# Nanobody design against the ribosomal processing cysteine protease Prp

Target, Prp from Eubacteriales: MTKIRFTLKSGQPVSFLMEGHAGAGLSGNDIVCAALSSAAYMAANTITDVMGVRADAAVSDARFSLSLPDDTPREAIQVMEGLRLHFVQLEDQYPASIQLENTEV

Starting nanobody (both chains are numbered sequentially): QVQLVESGGGLVQAGGSLRLSCAASGRTISNYAMGWFRQAPGKEREFVAAITALRGITYYADSVKGRFTISRDNAKNTVYLQMNSLKPEDTAVYYCAADARGILTKDEESYDYWGQGTQVTVSS

Folding the sequences together gives this model.
């Protein structure tokens, strides 16, 4: 079971936290874990390295998180929204494996 | 696989400067996020500095900001740590690390490849 929580500000995703598998330590045997981690890395790298946003990222064996600063460009928020949509669709396909939450602040 | 070899360590007087090099072999590091960590005797290894693969965005521990500069030279497959205004507290073994997935954090668990370390000793 992978738990994913998006934090929304005015309906827009400004952070996510993924728990239940290591973003850096994919075992290679769980297709769902691989799909989630691959998408999270692509979104995080796009926002941070491609777009130059100084986001707060943390990756360990059990957690992957990304938090956007207050001055994040709209284009980077859209990448986060695309990630959220993708995870919603994966949750629909694998409801026993993924639990996704959204929390407005 | 990537092999990382640090060099440039040594004994230096307080207030002095050293430049560490991290030469990579096996694969080009142009798409790797790179980091420097250090470990003083009897202490846990701590984050020093990191640089992203594409834009070269840099991150620093608060204890070294303004004194240390991380840089990369992809043509030489090498990462550098320029250390200025050195203090006795900077005495440690310095490790180079690489993260093939590209996310830079201060968390050492995210780094896949590590060098053997190079000793830096700052005398008072």
């Amino acid at each position: 079971m992978t738990k994913i929580r998006f934090t929304l500000k005015s309906g827009q995703p400004v952070s996510f936290l993924m728990e239940g598998h290591a973003g850096a330590g994919l075992s290679g045997n769980d297709i769902v874990c691989a799909a989630l981690s691959s998408a999270a890395y692509m979104a995080a790298n796009t926002i941070t390295d491609v777009m130059g946003v100084r986001a707060d990222a943390a990756v360990s064996d059990a957690r992957f998180s990304l938090s956007l600063p207050d001055d994040t460009p709209r284009e980077a928020i859209q990448v986060m929204e695309g990630l959220r949509l993708h995870f919603v669709q994966l949750e629909d396909q694998y409801p026993a494996s993924i639990q996704l939450e959204n929390t407005e602040v | 696989q990537v092999q990382l070899v640090e060099s440039g360590g040594g004994l230096v007087q307080a207030g002095g400067s050293l430049r560490l090099s991290c030469a990579a072999s096996g694969r080009t590091i142009s798409n790797y996020a790179m980091g420097w960590f250090r470990q003083a005797p009897g202490k846990e290894r701590e984050f020093v500095a990191a640089i992203t693969a594409l834009r070269g965005i840099t991150y620093y521990a608060d204890s070294v900001k303004g004194r240390f500069t991380i840089s990369r030279d992809n043509a030489k497959n090498t990462v550098y740590l320029q250390m200025n205004s050195l203090k006795p507290e900077d005495t440690a073994v310095y490790y180079c690390a690489a993260d093939a997935r590209g996310i830079l954090t201060k968390d050492e668990e995210s780094y896949d490849y590590w060098g053997q370390g190079t000793q830096v000793t700052v005398s008072s």

Nothing here is measured in the lab; all structures and outcomes are computed predictions.

## Round 1: R55I

Within the binder, R55I sharply decreases predicted affinity. The CDR2 arginine hydrogen-bonds to the backbone of target D49 and V50 and packs against both and M51, whereas the variant cannot be placed reliably. Isoleucine probably lacks the reach and polar tip this site needs.

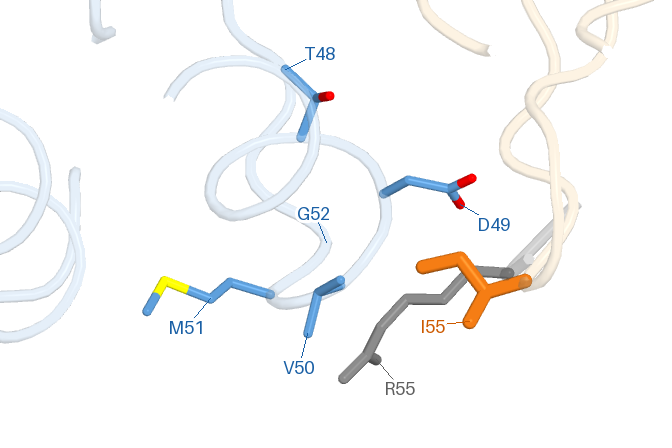
R55I overlaid on the parent pose near target D49, V50 and M51, with the old side chain gray, the new one orange and target residues blue. The close-ups each come from a single predicted structure, whose polar contacts are dashed; some don't hold up in repeat predictions, and the text doesn't count them.

## Round 2: T52D, I57L, I103T

The binder carrying T52D, I57L and I103T is predicted to bind far less well than the parent sequence. No dependable pose emerges. T52D replaces a hydrogen-bond partner of target D49 with a like charge, I57L reshapes a contact with target G52 and R54, and I103T adds polarity against target Y41, A44 and F64. Any could be responsible.

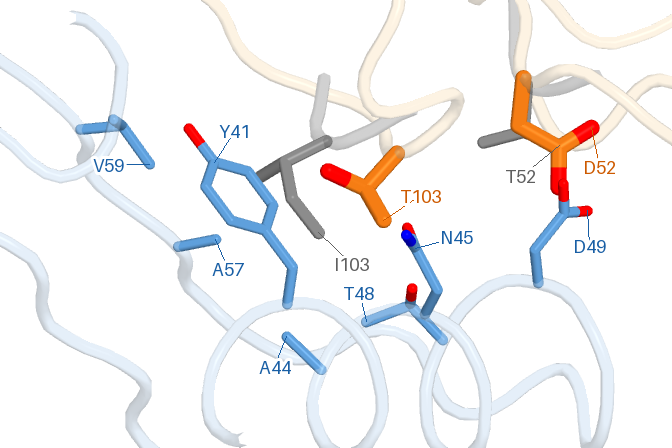
I103T and T52D overlaid on the parent pose near target Y41, A44 and D49.

## Round 3: R55G, I103L, S110E

The R55G, I103L, S110E variant has strongly reduced modelled affinity. Its binding mode is uncertain. Binder S110 has no stable contact to lose, and I103L stays hydrophobic. Removing the arginine is a plausible cause given round 1, but it is not isolated here.

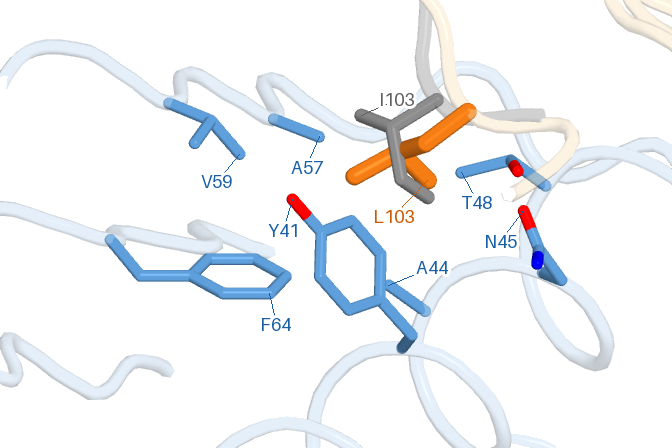
I103L near target Y41, A44 and F64.

## Round 4: L54Y

L54Y leaves predicted affinity about the same. Like leucine, this CDR2 tyrosine makes a backbone hydrogen bond to target D49 and packs on V50, though it drops the packing on D49. CDR3 gains contacts with target A57 and V59 while binder R55 leaves target M51, so the changes may cancel. The starting design remains the parent sequence.

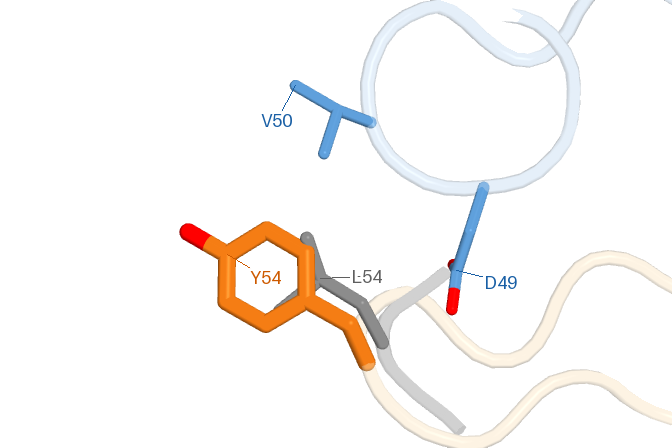
L54Y beside target D49 and V50.

## Round 5: A53P, T58S, D107Y

With A53P, T58S and D107Y, the binder is predicted to outperform the parent sequence. In CDR3, D107 only grazes target A58 and V59, while tyrosine hydrogen-bonds to target D56 and lies along D56, A57 and A58. Binder T105 and S110 also gain hydrogen bonds to that strand's backbone.

In CDR2, proline gives up alanine's backbone hydrogen bond to target D49, and serine keeps threonine's to target R54. Replacing an acid near target D56 with a ring may explain the gain, but no mutation is tested alone. All three join the parent sequence.

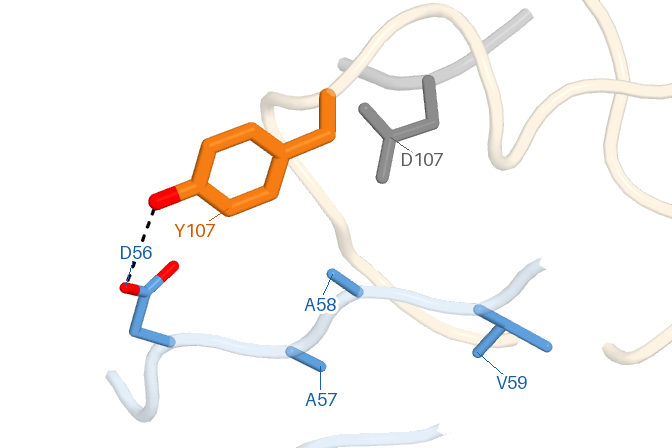
D107Y beside target D56, A57, A58 and V59.

## Round 6: L54Y

On the new parent sequence, L54Y enhances predicted affinity and is kept. Here leucine offers only its backbone hydrogen bond to target D49, and tyrosine adds packing on D49 and V50. Unlike in round 4, the ring seems to supply contact that is missing.

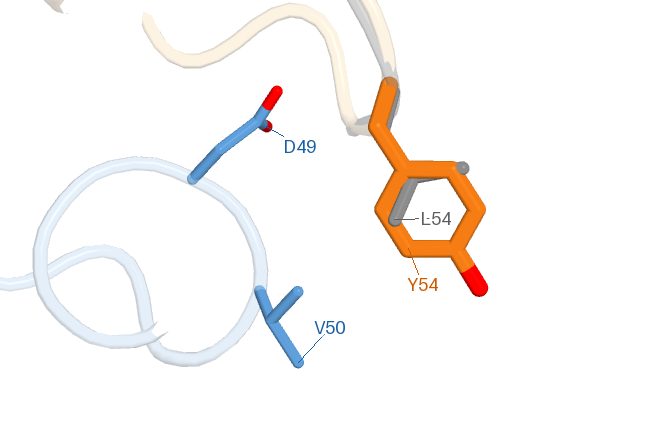
L54Y next to target D49 and V50.

## Round 7: I103L

I103L increases predicted affinity and carries forward. This CDR3 residue moves from target Y41, A44, V59 and F64 to A57 and V59. Meanwhile, binder R101 trades packing on target V59 for a hydrogen bond to Y41, and binder L104 settles against target T48. Leucine's different branching may let the loop sit better, and it is unlikely to be the sole cause of the loss in round 3.

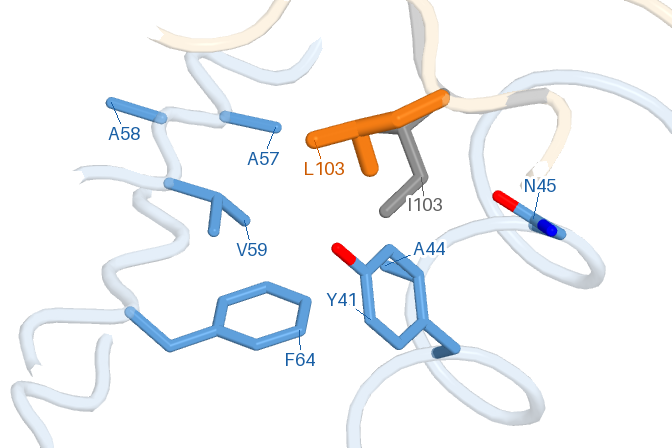
I103L among target Y41, A44, A57, V59 and F64.

## Round 8: Y54D, S58D, L104Q

The binder carrying Y54D, S58D and L104Q falls far below the parent sequence in predicted binding. It has no trustworthy pose. Y54D swaps the ring on target V50 for an acid near D49, S58D adds charge at the backbone contact with target R54, and L104Q makes the contact with target T48 polar. Repulsion and lost packing are both plausible but cannot be separated.

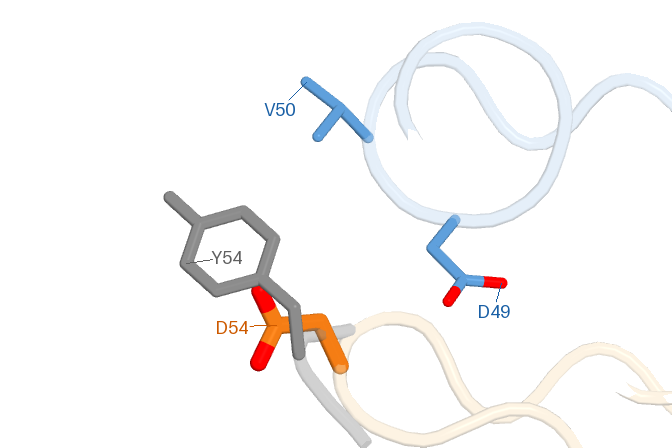
Y54D near target D49 and V50.

## Round 9: I57T

I57T is predicted to reduce affinity. The CDR2 isoleucine rests on target D49 and G52. Threonine keeps G52 and hydrogen-bonds to the backbone of target T48, but loses D49. The new bond apparently does not repay the lost nonpolar bulk.

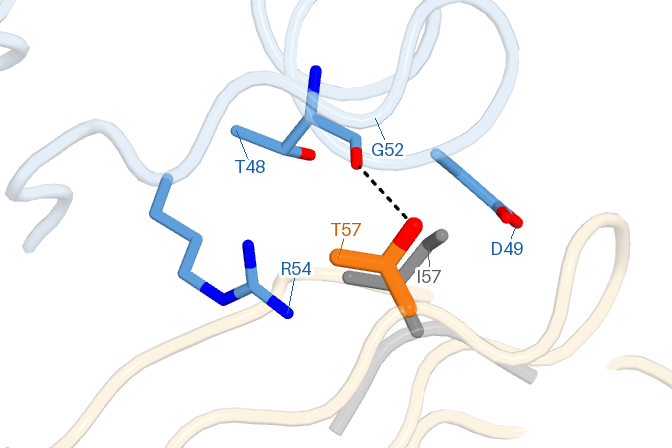
I57T near target T48, D49, G52 and R54.

## Round 10: L103D

L103D greatly decreases computed affinity. Leucine covers target A57 and V59, while the aspartate variant finds no convincing pose. Burying a charge against these nonpolar residues is probably costly.

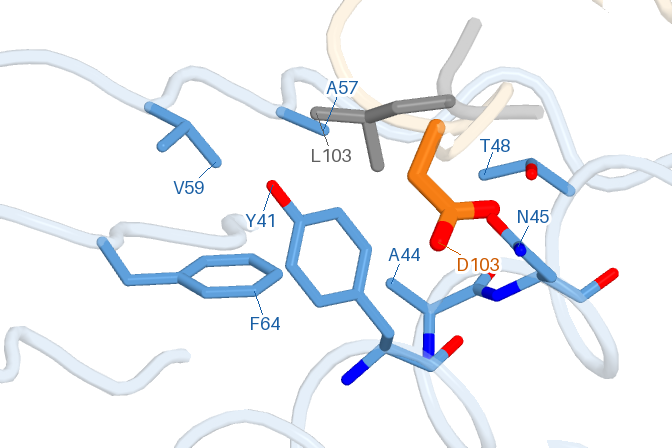
L103D overlaid on the parent pose near target A57, V59 and F64.

## Round 11: G102F

With G102F, the binder is expected to bind much more weakly than the parent sequence. This CDR3 glycine just brushes target N45, and the variant's placement is unreliable. There may be no room for a ring, or the loop may need glycine's backbone freedom.

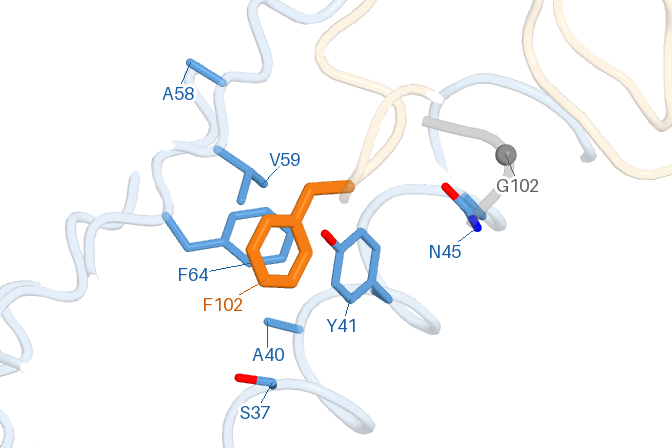
G102F overlaid on the parent pose near target Y41, N45 and F64.

## Round 12: R101S

R101S strongly reduces predicted affinity. The arginine packs against and hydrogen-bonds to target Y41, and its backbone bonds to target N45. Serine holds no lasting contact, and binder R55 also loses its packing on target D49. The long side chain likely anchors CDR3 on the helix.

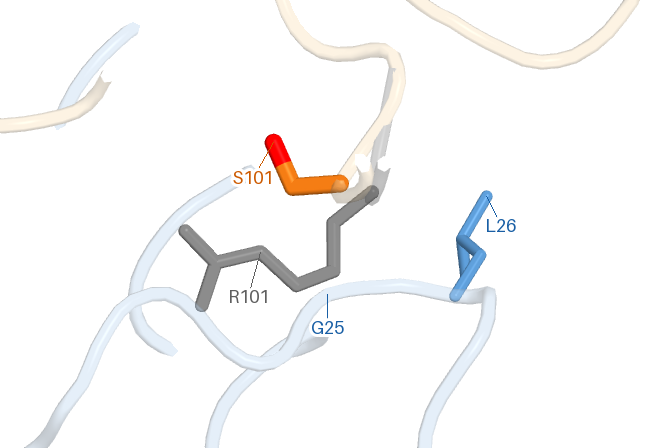
R101S near target G25 and L26, with the old binder overlaid on the new pose.

## Round 13: G102T

G102T causes a large drop in predicted affinity. Threonine turns glycine's faint contact with target N45 into a hydrogen bond, but binder L104 comes off target T48. With round 11, this suggests that side chains here disturb the loop's fit, even when they find a partner.

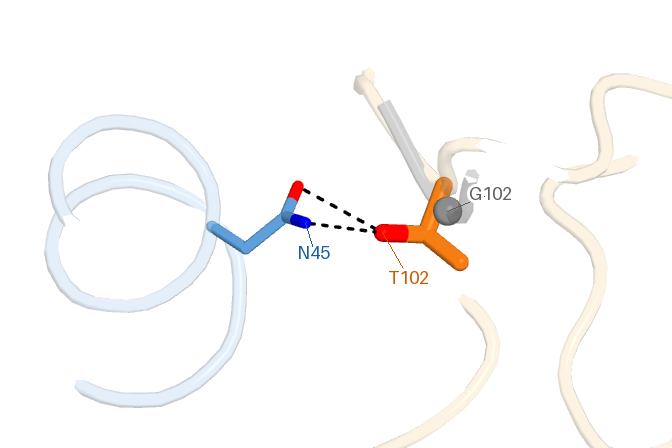
G102T beside target N45.

## Round 14: T105D, K106H, E109F

The binder with T105D, K106H and E109F is modelled to bind far worse than the parent sequence. The hydrogen bond from binder position 105 shifts from the backbone of target A57 to that of V59. The other two positions go from marginal contacts to no consistent ones. Despite gains at R55 and L103, binder Y107 loses target D56 and L104 loses target T48. CDR3 may have shifted, though no single mutation can be blamed.

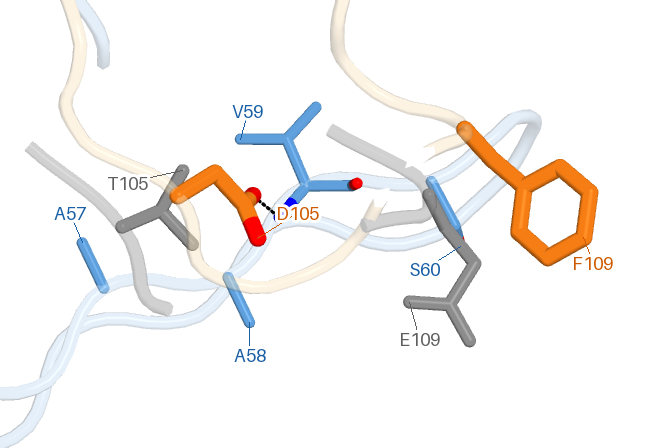
T105D and E109F near target A57, A58, V59 and S60.

## Round 15: Y54L, I57S, Y107H

The Y54L, I57S, Y107H variant lowers predicted affinity. Leucine loses the packing on target V50, and serine replaces packing on target D49 and G52 with glancing contacts. Histidine keeps the hydrogen bond to target D56 but packs only on A58. All three side chains shrink, so reduced coverage is a likely shared cause.

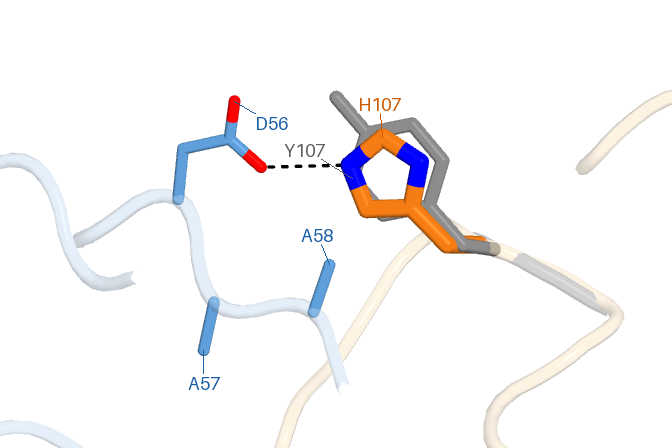
Y107H beside target D56, A57 and A58.

## Round 16: S58W, Y59W, D99N

Together, S58W, Y59W and D99N increase predicted affinity and are kept. Both CDR2 tryptophans pack on target R54, where serine offers only a backbone hydrogen bond, which persists, and tyrosine hardly makes contact. Binder I57 joins them. In CDR3, N99 only skims target V59, L103 reaches target F64 and S110 packs on V59, while R101 loses its hydrogen bond to target Y41. Aromatic rings suit arginine's flat, charged tip, which may explain the gain, although the mutations are not separated.

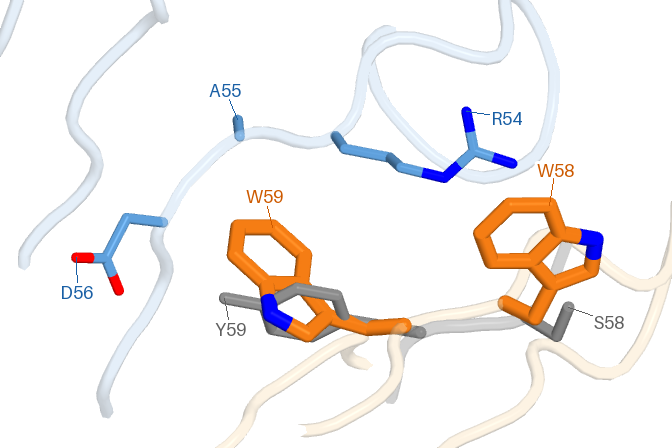
Y59W and S58W near target R54, A55 and D56.

## Final design

The round 16 variant is the best overall, with a confidently modelled interface and far better predicted binding than the start. It carries A53P, L54Y, T58W, Y59W, D99N, I103L and D107Y.

Final sequence: QVQLVESGGGLVQAGGSLRLSCAASGRTISNYAMGWFRQAPGKEREFVAAITPYRGIWWYADSVKGRFTISRDNAKNTVYLQMNSLKPEDTAVYYCAANARGLLTKYEESYDYWGQGTQVTVSS

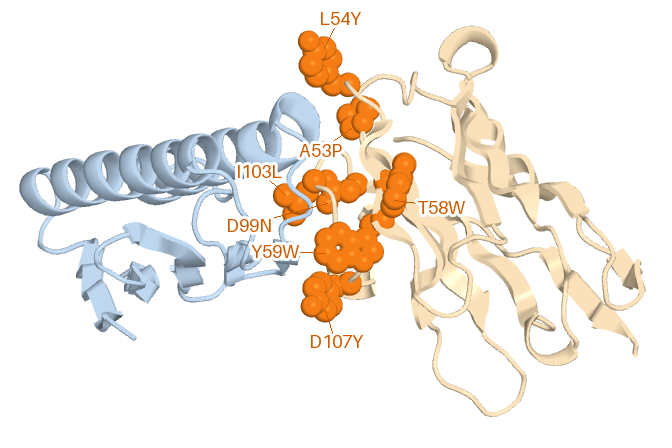
The final complex, with the target pale blue, the binder pale orange and side chains that differ from the start as orange spheres.

## What the predictions favor

Around target D49 and V50, the predictions favor a CDR2 with a hydrogen-bonding threonine at 52, tyrosine at 54, arginine at 55 and nonpolar isoleucine at 57. Tryptophans at binder 58 and 59 cover target R54, though their support comes from a combined change.

In CDR3, they favor arginine at 101 against target Y41, glycine at 102, and leucine at 103 in the hydrophobic patch of target Y41, A57, V59 and F64. Binder L104 covers target T48, T105 and S110 hydrogen-bond to the target strand's backbone, and Y107 lies along target D56 to A58.

They disfavor shortening either arginine, adding a side chain at binder 102, placing an acid at 103 or trading packing for polarity at 57. Acids near target D49 are also suspect, but appear only alongside other mutations.